The nanobody covers a patch of helix and loop on ribonuclease P protein component 2 from an unclassified Candidatus Nanohaloarchaea, where aromatic side chains lie among charged and polar ones. Nothing here has been tested at the bench, so all structures and changes in binding are computed.

Target sequence, possibly a single domain: MKPLPPSIREKKRYLKFKVHAERDVEFGEIADAIWNSSLNYLGSKKTGEANHWLIKNQFDKDRQTGIIKVERSLLDDFRSSIALIDEIGDKNGFIEIQRVSGSIKKLKNDS

Starting nanobody: EVQLVESGGGVVQPGGSLRLSCVASRITISGNIMAWYRQTPGNQRDWLATILASGSTVYADSVKGRFTVSRDNAKNTVYLQMNSLRPEDTALYYCRDDAYDYWGQGTLVTVSS

The two are predicted to dock like this:
Amino acid sequence: MKPLPPSIREKKRYLKFKVHAERDVEFGEIADAIWNSSLNYLGSKKTGEANHWLIKNQFDKDRQTGIIKVERSLLDDFRSSIALIDEIGDKNGFIEIQRVSGSIKKLKNDS
Amino acid sequence: EVQLVESGGGVVQPGGSLRLSCVASRITISGNIMAWYRQTPGNQRDWLATILASGSTVYADSVKGRFTVSRDNAKNTVYLQMNSLRPEDTALYYCRDDAYDYWGQGTLVTVSS
Repeated sequence: MKPLPPSIREKKRYLKFKVHAERDVEFGEIADAIWNSSLNYLGSKKTGEANHWLIKNQFDKDRQTGIIKVERSLLDDFRSSIALIDEIGDKNGFIEIQRVSGSIKKLKNDS
Repeated sequence: EVQLVESGGGVVQPGGSLRLSCVASRITISGNIMAWYRQTPGNQRDWLATILASGSTVYADSVKGRFTVSRDNAKNTVYLQMNSLRPEDTALYYCRDDAYDYWGQGTLVTVSS
């Protein structure tokens, strides 16, 4: 049985987010917070199914905004895990989901 | 274009060890989030381990203590050291690059006596 071609992908959603924390945070600190919350809330199986990607080249350190890609079927579960974040980089902070779209282009224009 | 090539798979007896490699081309993996997954036929991919941009590592409960993910920036390569292998670790193993949402073709690991 041959594997599926890379071009046949699960339906996906993009989340535009803004970080609100006691200080500006680095990309890696946000990534750590998201990964840890997803594992704690969803467990290993759903975290893998969500297939989330924090898109590095879309992170704006000055504005503290970025974009996450996630599988559509796990969008609501993943959003819930994001909502549970209350610390980023050992400081108080949370992540506001500003907009959800099936098109990354719509989100890039709102930076 | 961007390619991730997994290697190091093979047939090994229970309790054995393997080290998988994921070599990236056309991108630099330094500072990227890289992850390992595995898949059995007819099933979804299971997440195993991630090395974060900071260099911190996180693991699925099923492999914690047995698997170690690491990165060699000079070789543009991510590794998965697999110890104490069990028959249920038999699967096609994939690496993933966060920045480009790419998957490799996979490398097969068979744990069987």

Numbering is sequential along each chain and follows no antibody scheme. Target residues are labelled as such, and all others are the nanobody's. At the start, the binding loops CDR1 and CDR2 lie against target Phe27, Ala31, Asp32 and Trp35, while CDR3 meets target Asn51, Trp53 and Lys69. Each candidate is built from and compared with the best design so far, the incumbent.

The first candidate puts tryptophan in place of Asp98, which rests on target Trp53, and phenylalanine in place of Ala99, which grazes the same ring. Predicted affinity decreases sharply, and no reliable binding mode emerges. Adjacent large rings may crowd CDR3, though neither is tested alone.

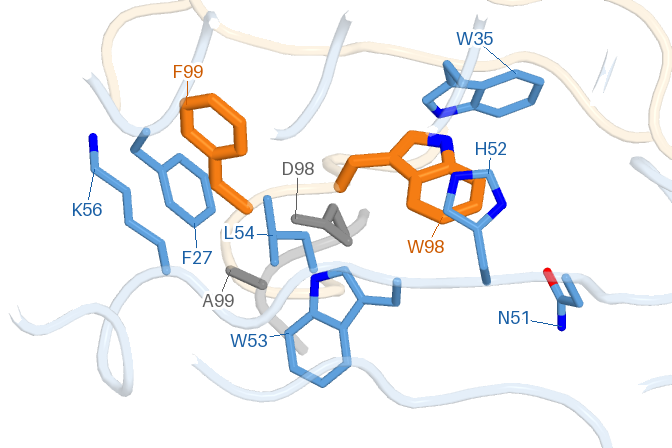
Tryptophan in place of Asp98 and phenylalanine in place of Ala99 near target Trp35 and Trp53, with old side chains gray, new ones orange and target residues blue. Dashes in these pictures mark polar contacts in a single prediction; the description keeps to bonds found in a majority of the models.

Next comes valine in place of both Ile33, a CDR1 residue touching target Phe27 and Ala31, and Asp98. The result is a large decrease in predicted affinity. The placement is too uncertain to show which mutation is responsible.

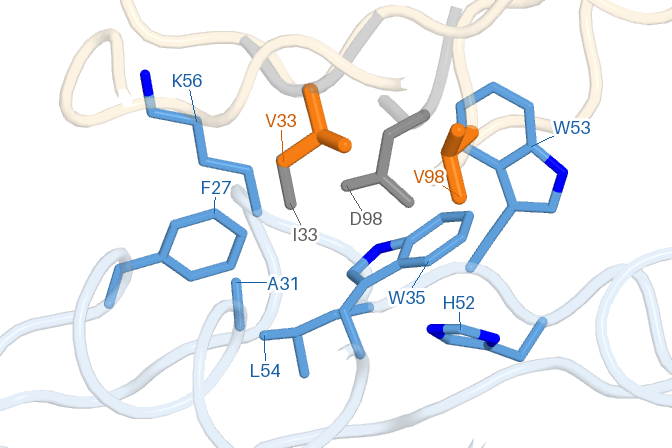
Valine in place of Ile33 and Asp98, overlaid on the earlier pose near target Phe27, Ala31 and Trp53.

In CDR2, Thr50 touches target Trp35, and Leu52 touches both that ring and target Asp32. A candidate has isoleucine in place of Thr50, tyrosine in place of Leu52 and methionine in place of Asp98. Predicted affinity decreases steeply, with no dependable pose. Extra bulk beside target Trp35 is one possible cause.

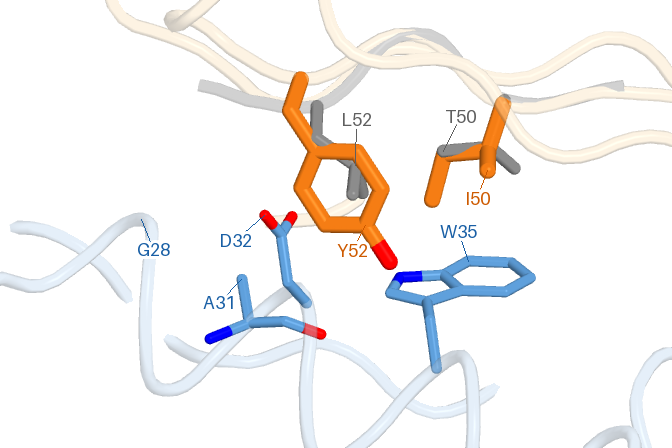
Isoleucine in place of Thr50 and tyrosine in place of Leu52, overlaid on the earlier pose near target Asp32 and Trp35.

Methionine in place of Asp98 returns with tryptophan in place of Ser30 and isoleucine in place of Asp97, residues that only brush target Lys56 and Trp53, respectively. Again predicted affinity decreases greatly, and the complex is unresolved. Exchanging polar groups for hydrophobic ones is evidently not enough.

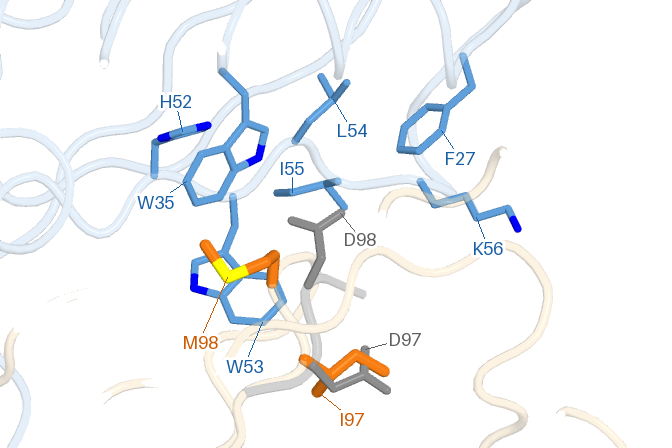
Isoleucine in place of Asp97 and methionine in place of Asp98, overlaid on the earlier pose near target Trp53 and Lys56.

Another candidate carries aspartate in place of Asn32, threonine in place of Ile33 and glutamate in place of Asp101. Asn32 skims target Lys56, Ile33 meets target Phe27 and Ala31, and Asp101 forms a salt bridge with target Lys69. Predicted affinity increases, making this the incumbent.

The nanobody shifts. Asp32 pairs with the positive charge of target Lys56, Thr33 sits on target Trp35, and Glu101 touches target Trp53 and Lys69. The backbone of Ala53 and Ser54 now hydrogen-bonds to target Asp32, while Asp98 trades target Trp53 for target Trp35. The new polar contacts plausibly outweigh those lost, including a bond from Gly31 to target Lys56, but no single mutation can be credited.

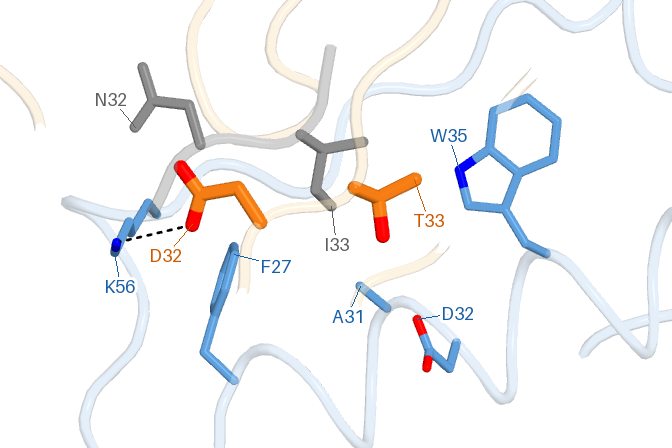
Aspartate in place of Asn32 and threonine in place of Ile33, with target Phe27, Trp35 and Lys56.

The following candidate has valine in place of Ala53, which lies against target Gly28, and leucine in place of Asp98, now hydrogen-bonded to target Trp35. Predicted affinity decreases. Val53 adds contact with target Asp32, and Leu98 stays on target Trp35 while making a backbone bond to target Leu54. These gains may not repay the loss of a polar side chain at 98.

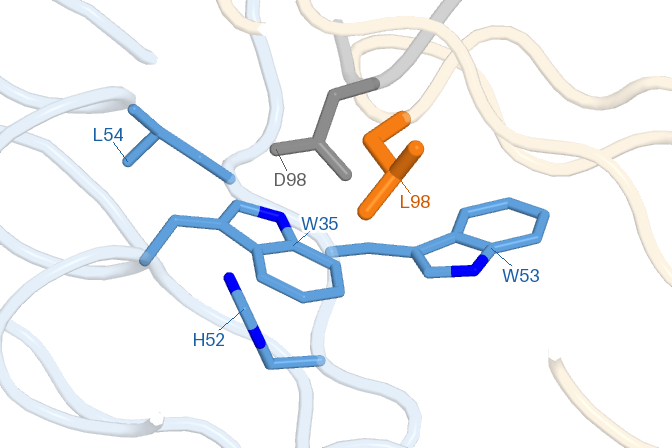
Leucine in place of Asp98, with target Trp35, His52 and Trp53.

Isoleucine in place of Thr33 and aspartate in place of Glu101 restore starting residues at contacts with target Trp35 and with target Trp53 and Lys69, respectively. They come with serine in place of Ala99, which now touches target Phe27 and Lys56. A decrease in predicted affinity follows. Ser99 makes backbone bonds to target Trp53 and Lys56 but leaves target Phe27, and Asp101 loses target Lys69. Arg96 and Asp98 give up hydrogen bonds too, suggesting a less well seated CDR3.

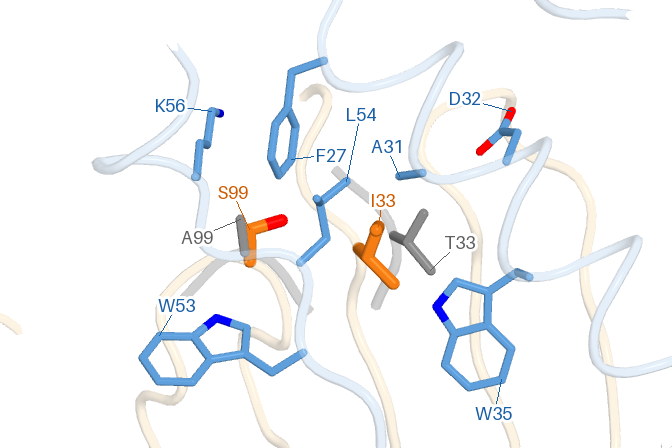
Isoleucine in place of Thr33 and serine in place of Ala99, with target Phe27, Trp35 and Lys56.

One candidate combines asparagine in place of Asp32, the partner of target Lys56, alanine in place of Ser56, which has no lasting contact, and glutamine in place of Asp98 on target Trp35. Predicted affinity decreases markedly, and no trustworthy pose remains. Removing the negative charges may contribute.

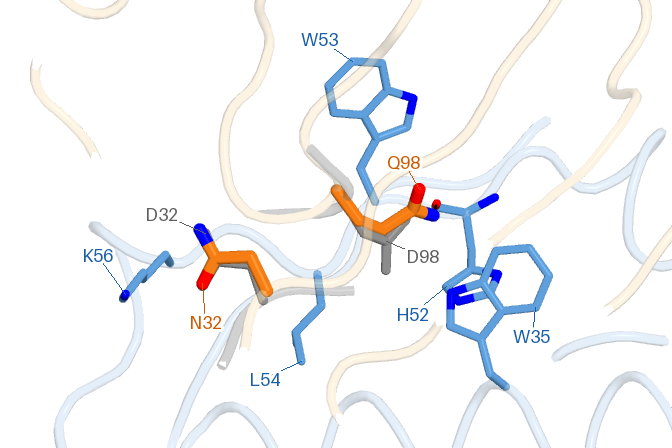
Asparagine in place of Asp32 and glutamine in place of Asp98, with target Trp35 and Lys56.

Glutamine in place of Asp98 is then joined by serine in place of Ala99 and aspartate in place of Glu101, altering CDR3 where it meets target Trp35, Phe27, Lys56 and Trp53. Here predicted affinity decreases. Gln98 bonds to the backbone of target His52, and Ser99 makes backbone bonds to target Trp53 and Lys56. However, Arg96 loses its bond to target His52, and both it and Trp103 leave target Trp53, which may offset the gains.

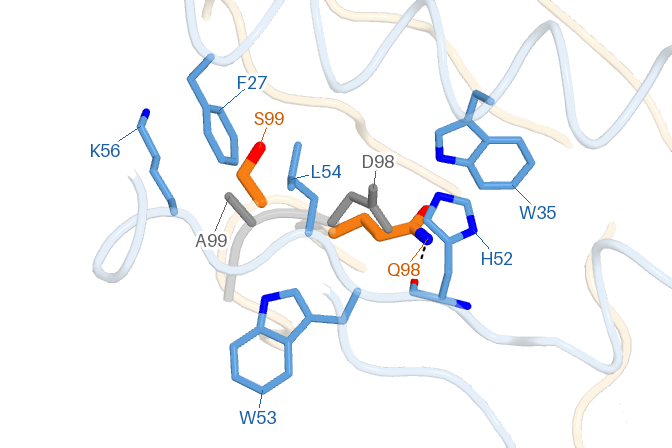
Glutamine in place of Asp98 and serine in place of Ala99, with target His52, Trp53 and Lys56.

Three residues touching target Trp35 change together, with glutamate in place of Thr50, methionine in place of Leu52 and serine in place of Asp98. The decrease in predicted affinity is large, and the binding mode is undefined. A carboxylate at 50 could be costly to bury against an aromatic ring.

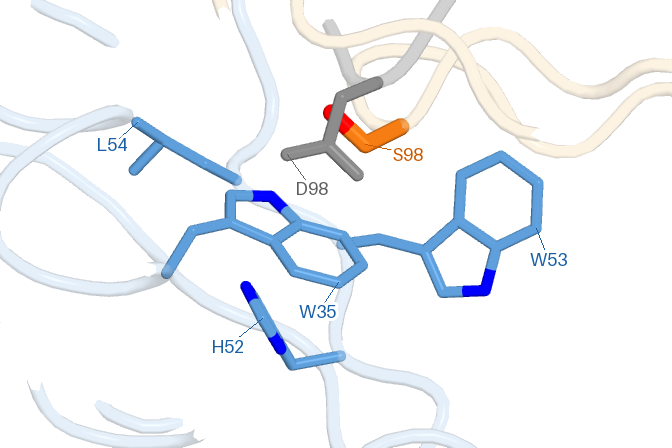
Serine in place of Asp98, with target Trp35, His52 and Trp53.

A further candidate has asparagine in place of both Gly31, which grazes target Gly28, and Leu52, plus threonine in place of Asp98. The latter two positions adjoin target Trp35. Predicted affinity decreases heavily, without a credible pose. Losing the shape of leucine or the flexibility of glycine could each be to blame.

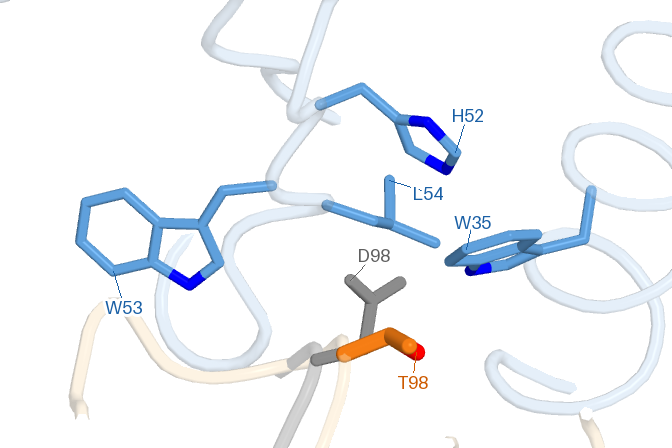
Threonine in place of Asp98, with target Trp35, His52 and Trp53.

Arginine in place of Ser54, which hydrogen-bonds to target Asp32, is paired with phenylalanine in place of Tyr100, which lightly touches target Trp53 and Lys56. Predicted affinity is essentially unchanged, and the incumbent stays. Arg54 keeps the backbone bond but forms no salt bridge, and Phe100 remains peripheral. Neither the serine nor the tyrosine hydroxyl appears essential.

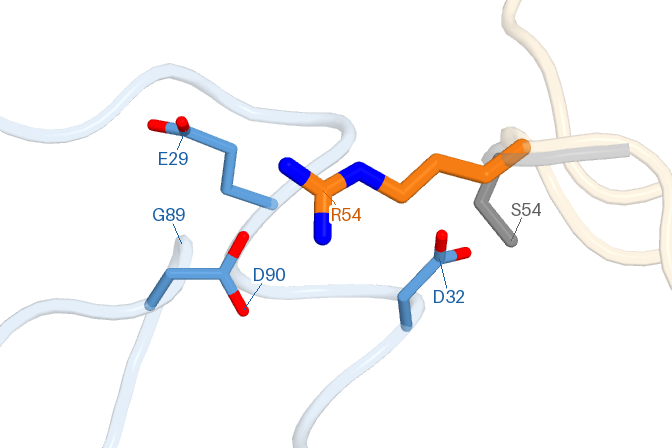
Arginine in place of Ser54, with target Glu29 and Asp32.

The next candidate uses leucine in place of Ser54, asparagine in place of Asp98 and aspartate in place of Glu101, at contacts with target Asp32, Trp35, and Trp53 and Lys69, respectively. Predicted affinity increases, and all three mutations are carried forward.

Leu54 keeps the backbone bond and lies against target Glu29 and Asp32. Asn98 turns to bond with the backbone of target His52, and both it and Ala99 gain backbone bonds to target Trp53, which Asp101 still touches. A short amide may suit this loop, although glutamine reached the same histidine in a candidate that fared worse, and the mutations are not separated.

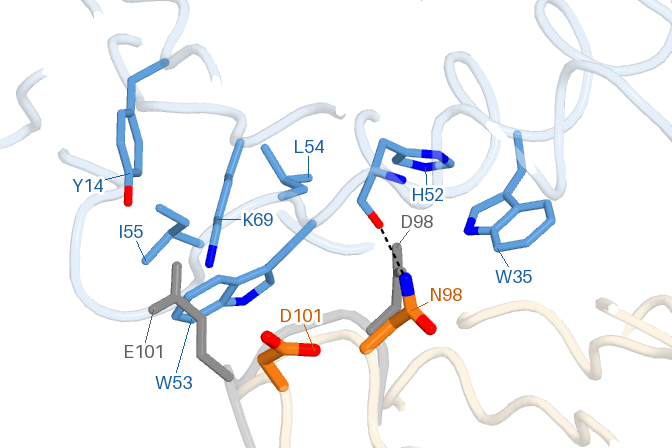
Asparagine in place of Asp98 and aspartate in place of Glu101, with target His52, Trp53 and Lys69.

Isoleucine in place of Thr33, on target Trp35, is now tried with serine in place of Leu54, on target Glu29 and Asp32, and serine in place of Ala99, on target Phe27 and Lys56. This time predicted affinity decreases. Ile33 moves to target Ala31, Ser54 bonds to target Asp32 only through its side chain, and Ser99 loses the bond to target Trp53. Weaker backbone anchoring is a plausible explanation.

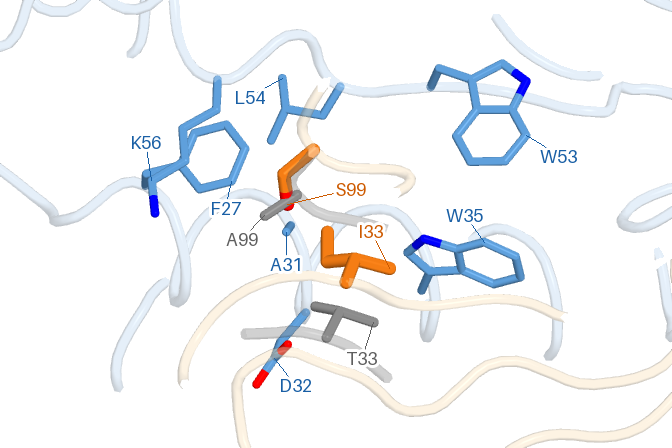
Isoleucine in place of Thr33 and serine in place of Ala99, with target Ala31, Trp35 and Trp53.

Glutamate in place of Thr50 and phenylalanine in place of Leu52, both beside target Trp35, accompany leucine in place of Tyr100, which now rests on target Lys56. Predicted affinity decreases sharply, leaving no reliable complex. As before, charge or bulk may fit poorly next to the tryptophan.

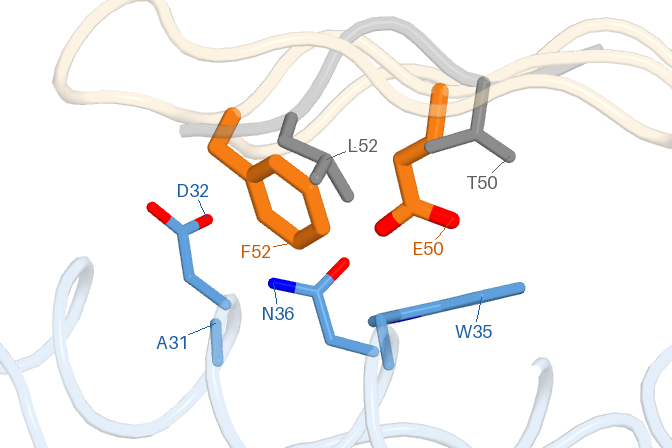
Glutamate in place of Thr50 and phenylalanine in place of Leu52, with target Asp32 and Trp35.

Another candidate has alanine in place of Thr50, against target Trp35, and tyrosine in place of Ala99, against target Phe27 and Lys56. Predicted affinity increases greatly, and it becomes the incumbent.

Ala50 hardly reaches the tryptophan, while Tyr99 retains the partners and backbone bonds of the alanine. Its ring may cover target Phe27 and the hydrocarbon stem of target Lys56 more fully, and a smaller residue at 50 may ease crowding. The contacts alone do not explain the gain, and the mutations are not tested apart. The salt bridge from Asp32 disappears, so it seems dispensable here.

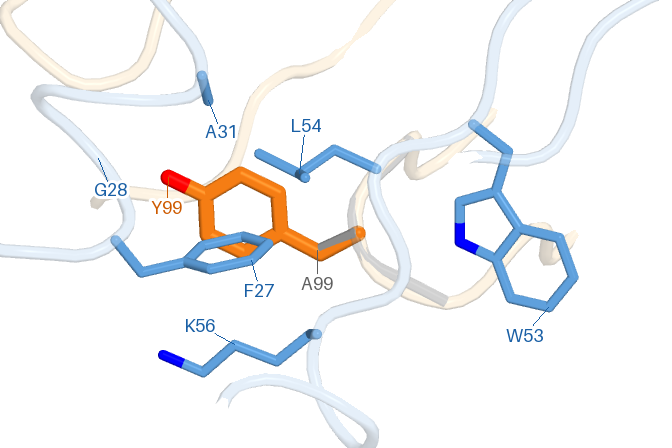
Tyrosine in place of Ala99, with target Phe27, Trp53 and Lys56.

Tyrosine in place of Ala53, isoleucine in place of Tyr99 and methionine in place of Asp101 alter contacts with target Gly28, Phe27 and Lys56, and Trp53, respectively. There is a steep decrease in predicted affinity. The pose shifts, and although Tyr53 and Met101 keep their partners, Ile99 loses target Phe27 and its backbone bonds. Asn98 also releases target His52, so CDR3 probably sits less securely.

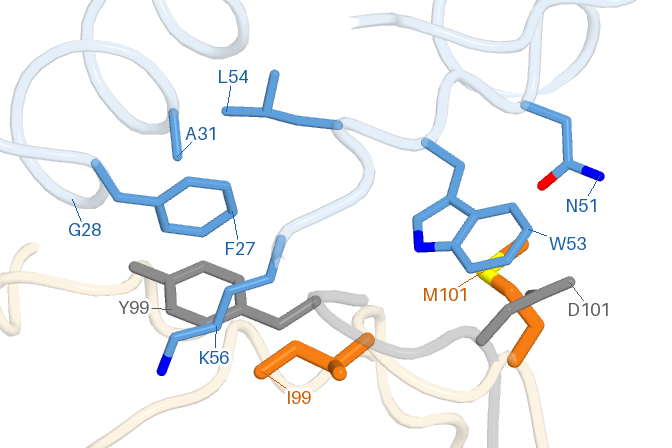
Isoleucine in place of Tyr99 and methionine in place of Asp101, with target Phe27, Trp53 and Lys56.

A candidate then puts leucine in place of Arg96, which hydrogen-bonds to target Asn51, and asparagine in place of Tyr100, which leans on target Lys56. Predicted affinity decreases substantially. In a shifted pose, Leu96 touches target Trp53 but cannot replace the hydrogen bond, and Asn100 makes no stable contact. Tyr99 loses its backbone bonds, which the returning salt bridge from Asp32 apparently cannot offset.

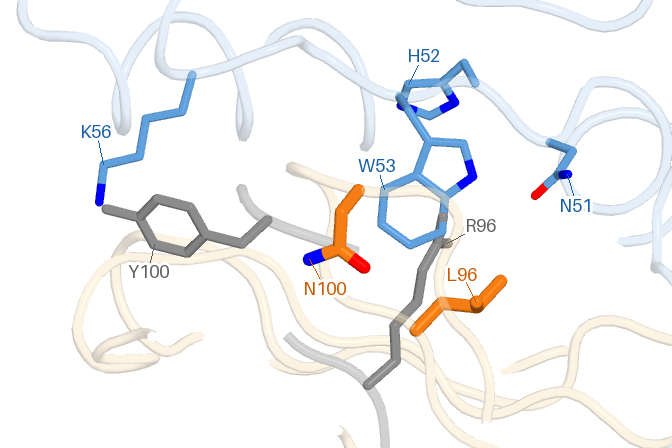
Leucine in place of Arg96 and asparagine in place of Tyr100, with target Asn51, Trp53 and Lys56.

The same contacts with target Asn51 and Lys56 are changed by asparagine in place of Arg96 and valine in place of Tyr100. Once more the decrease in predicted affinity is large. Asn96 lies on target Trp53 without bonding to target Asn51, Val100 only brushes that ring, and Tyr99 again loses its backbone bonds. The reach of arginine, the ring at 100, or both may hold CDR3 in position.

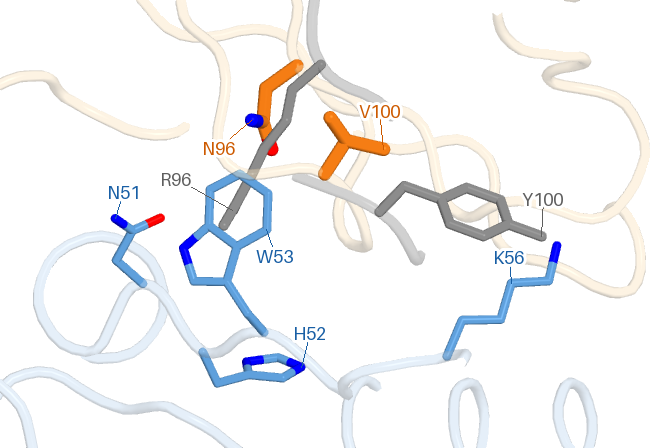
Asparagine in place of Arg96 and valine in place of Tyr100, with target Asn51, Trp53 and Lys56.

The best design overall is the incumbent carrying Asp32, Thr33, Ala50, Leu54, Asn98 and Tyr99, with position 101 back at its original aspartate. Its predicted affinity is far higher than at the start, and its interface is modelled with confidence.

Final nanobody: EVQLVESGGGVVQPGGSLRLSCVASRITISGDTMAWYRQTPGNQRDWLAAILALGSTVYADSVKGRFTVSRDNAKNTVYLQMNSLRPEDTALYYCRDNYYDYWGQGTLVTVSS

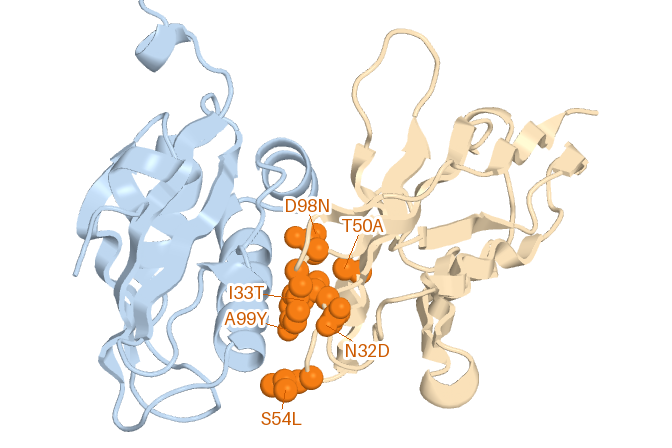
The whole final complex, with the target pale blue, the nanobody pale orange and side chains that differ from the start as orange spheres.

Against the target's helical face, the predictions favor Thr33, Leu52 and framework Trp47 around target Trp35, with a small residue at 50. Ala53 and Leu54 present their backbone to target Asp32. The framework extends the interface, with Val58 on target Leu39, Asp61 bonded to target Ser44 and Tyr37 bonded to target Asn51.

Along the target's loop, the predictions favor a long hydrogen-bond donor at 96 for target Asn51, a short amide at 98 for the backbone of target His52, and aspartate at 101 beside target Trp53. They favor tyrosine at 99, against target Phe27 and Lys56 with its backbone bonds intact, and an aromatic ring at 100.

They disfavor bulk or charge at 50, replacement of Leu52 or Arg96, hydrophobic residues at 98, and serine or isoleucine at 99. Because every candidate changes several positions at once, these preferences are inferred from combinations.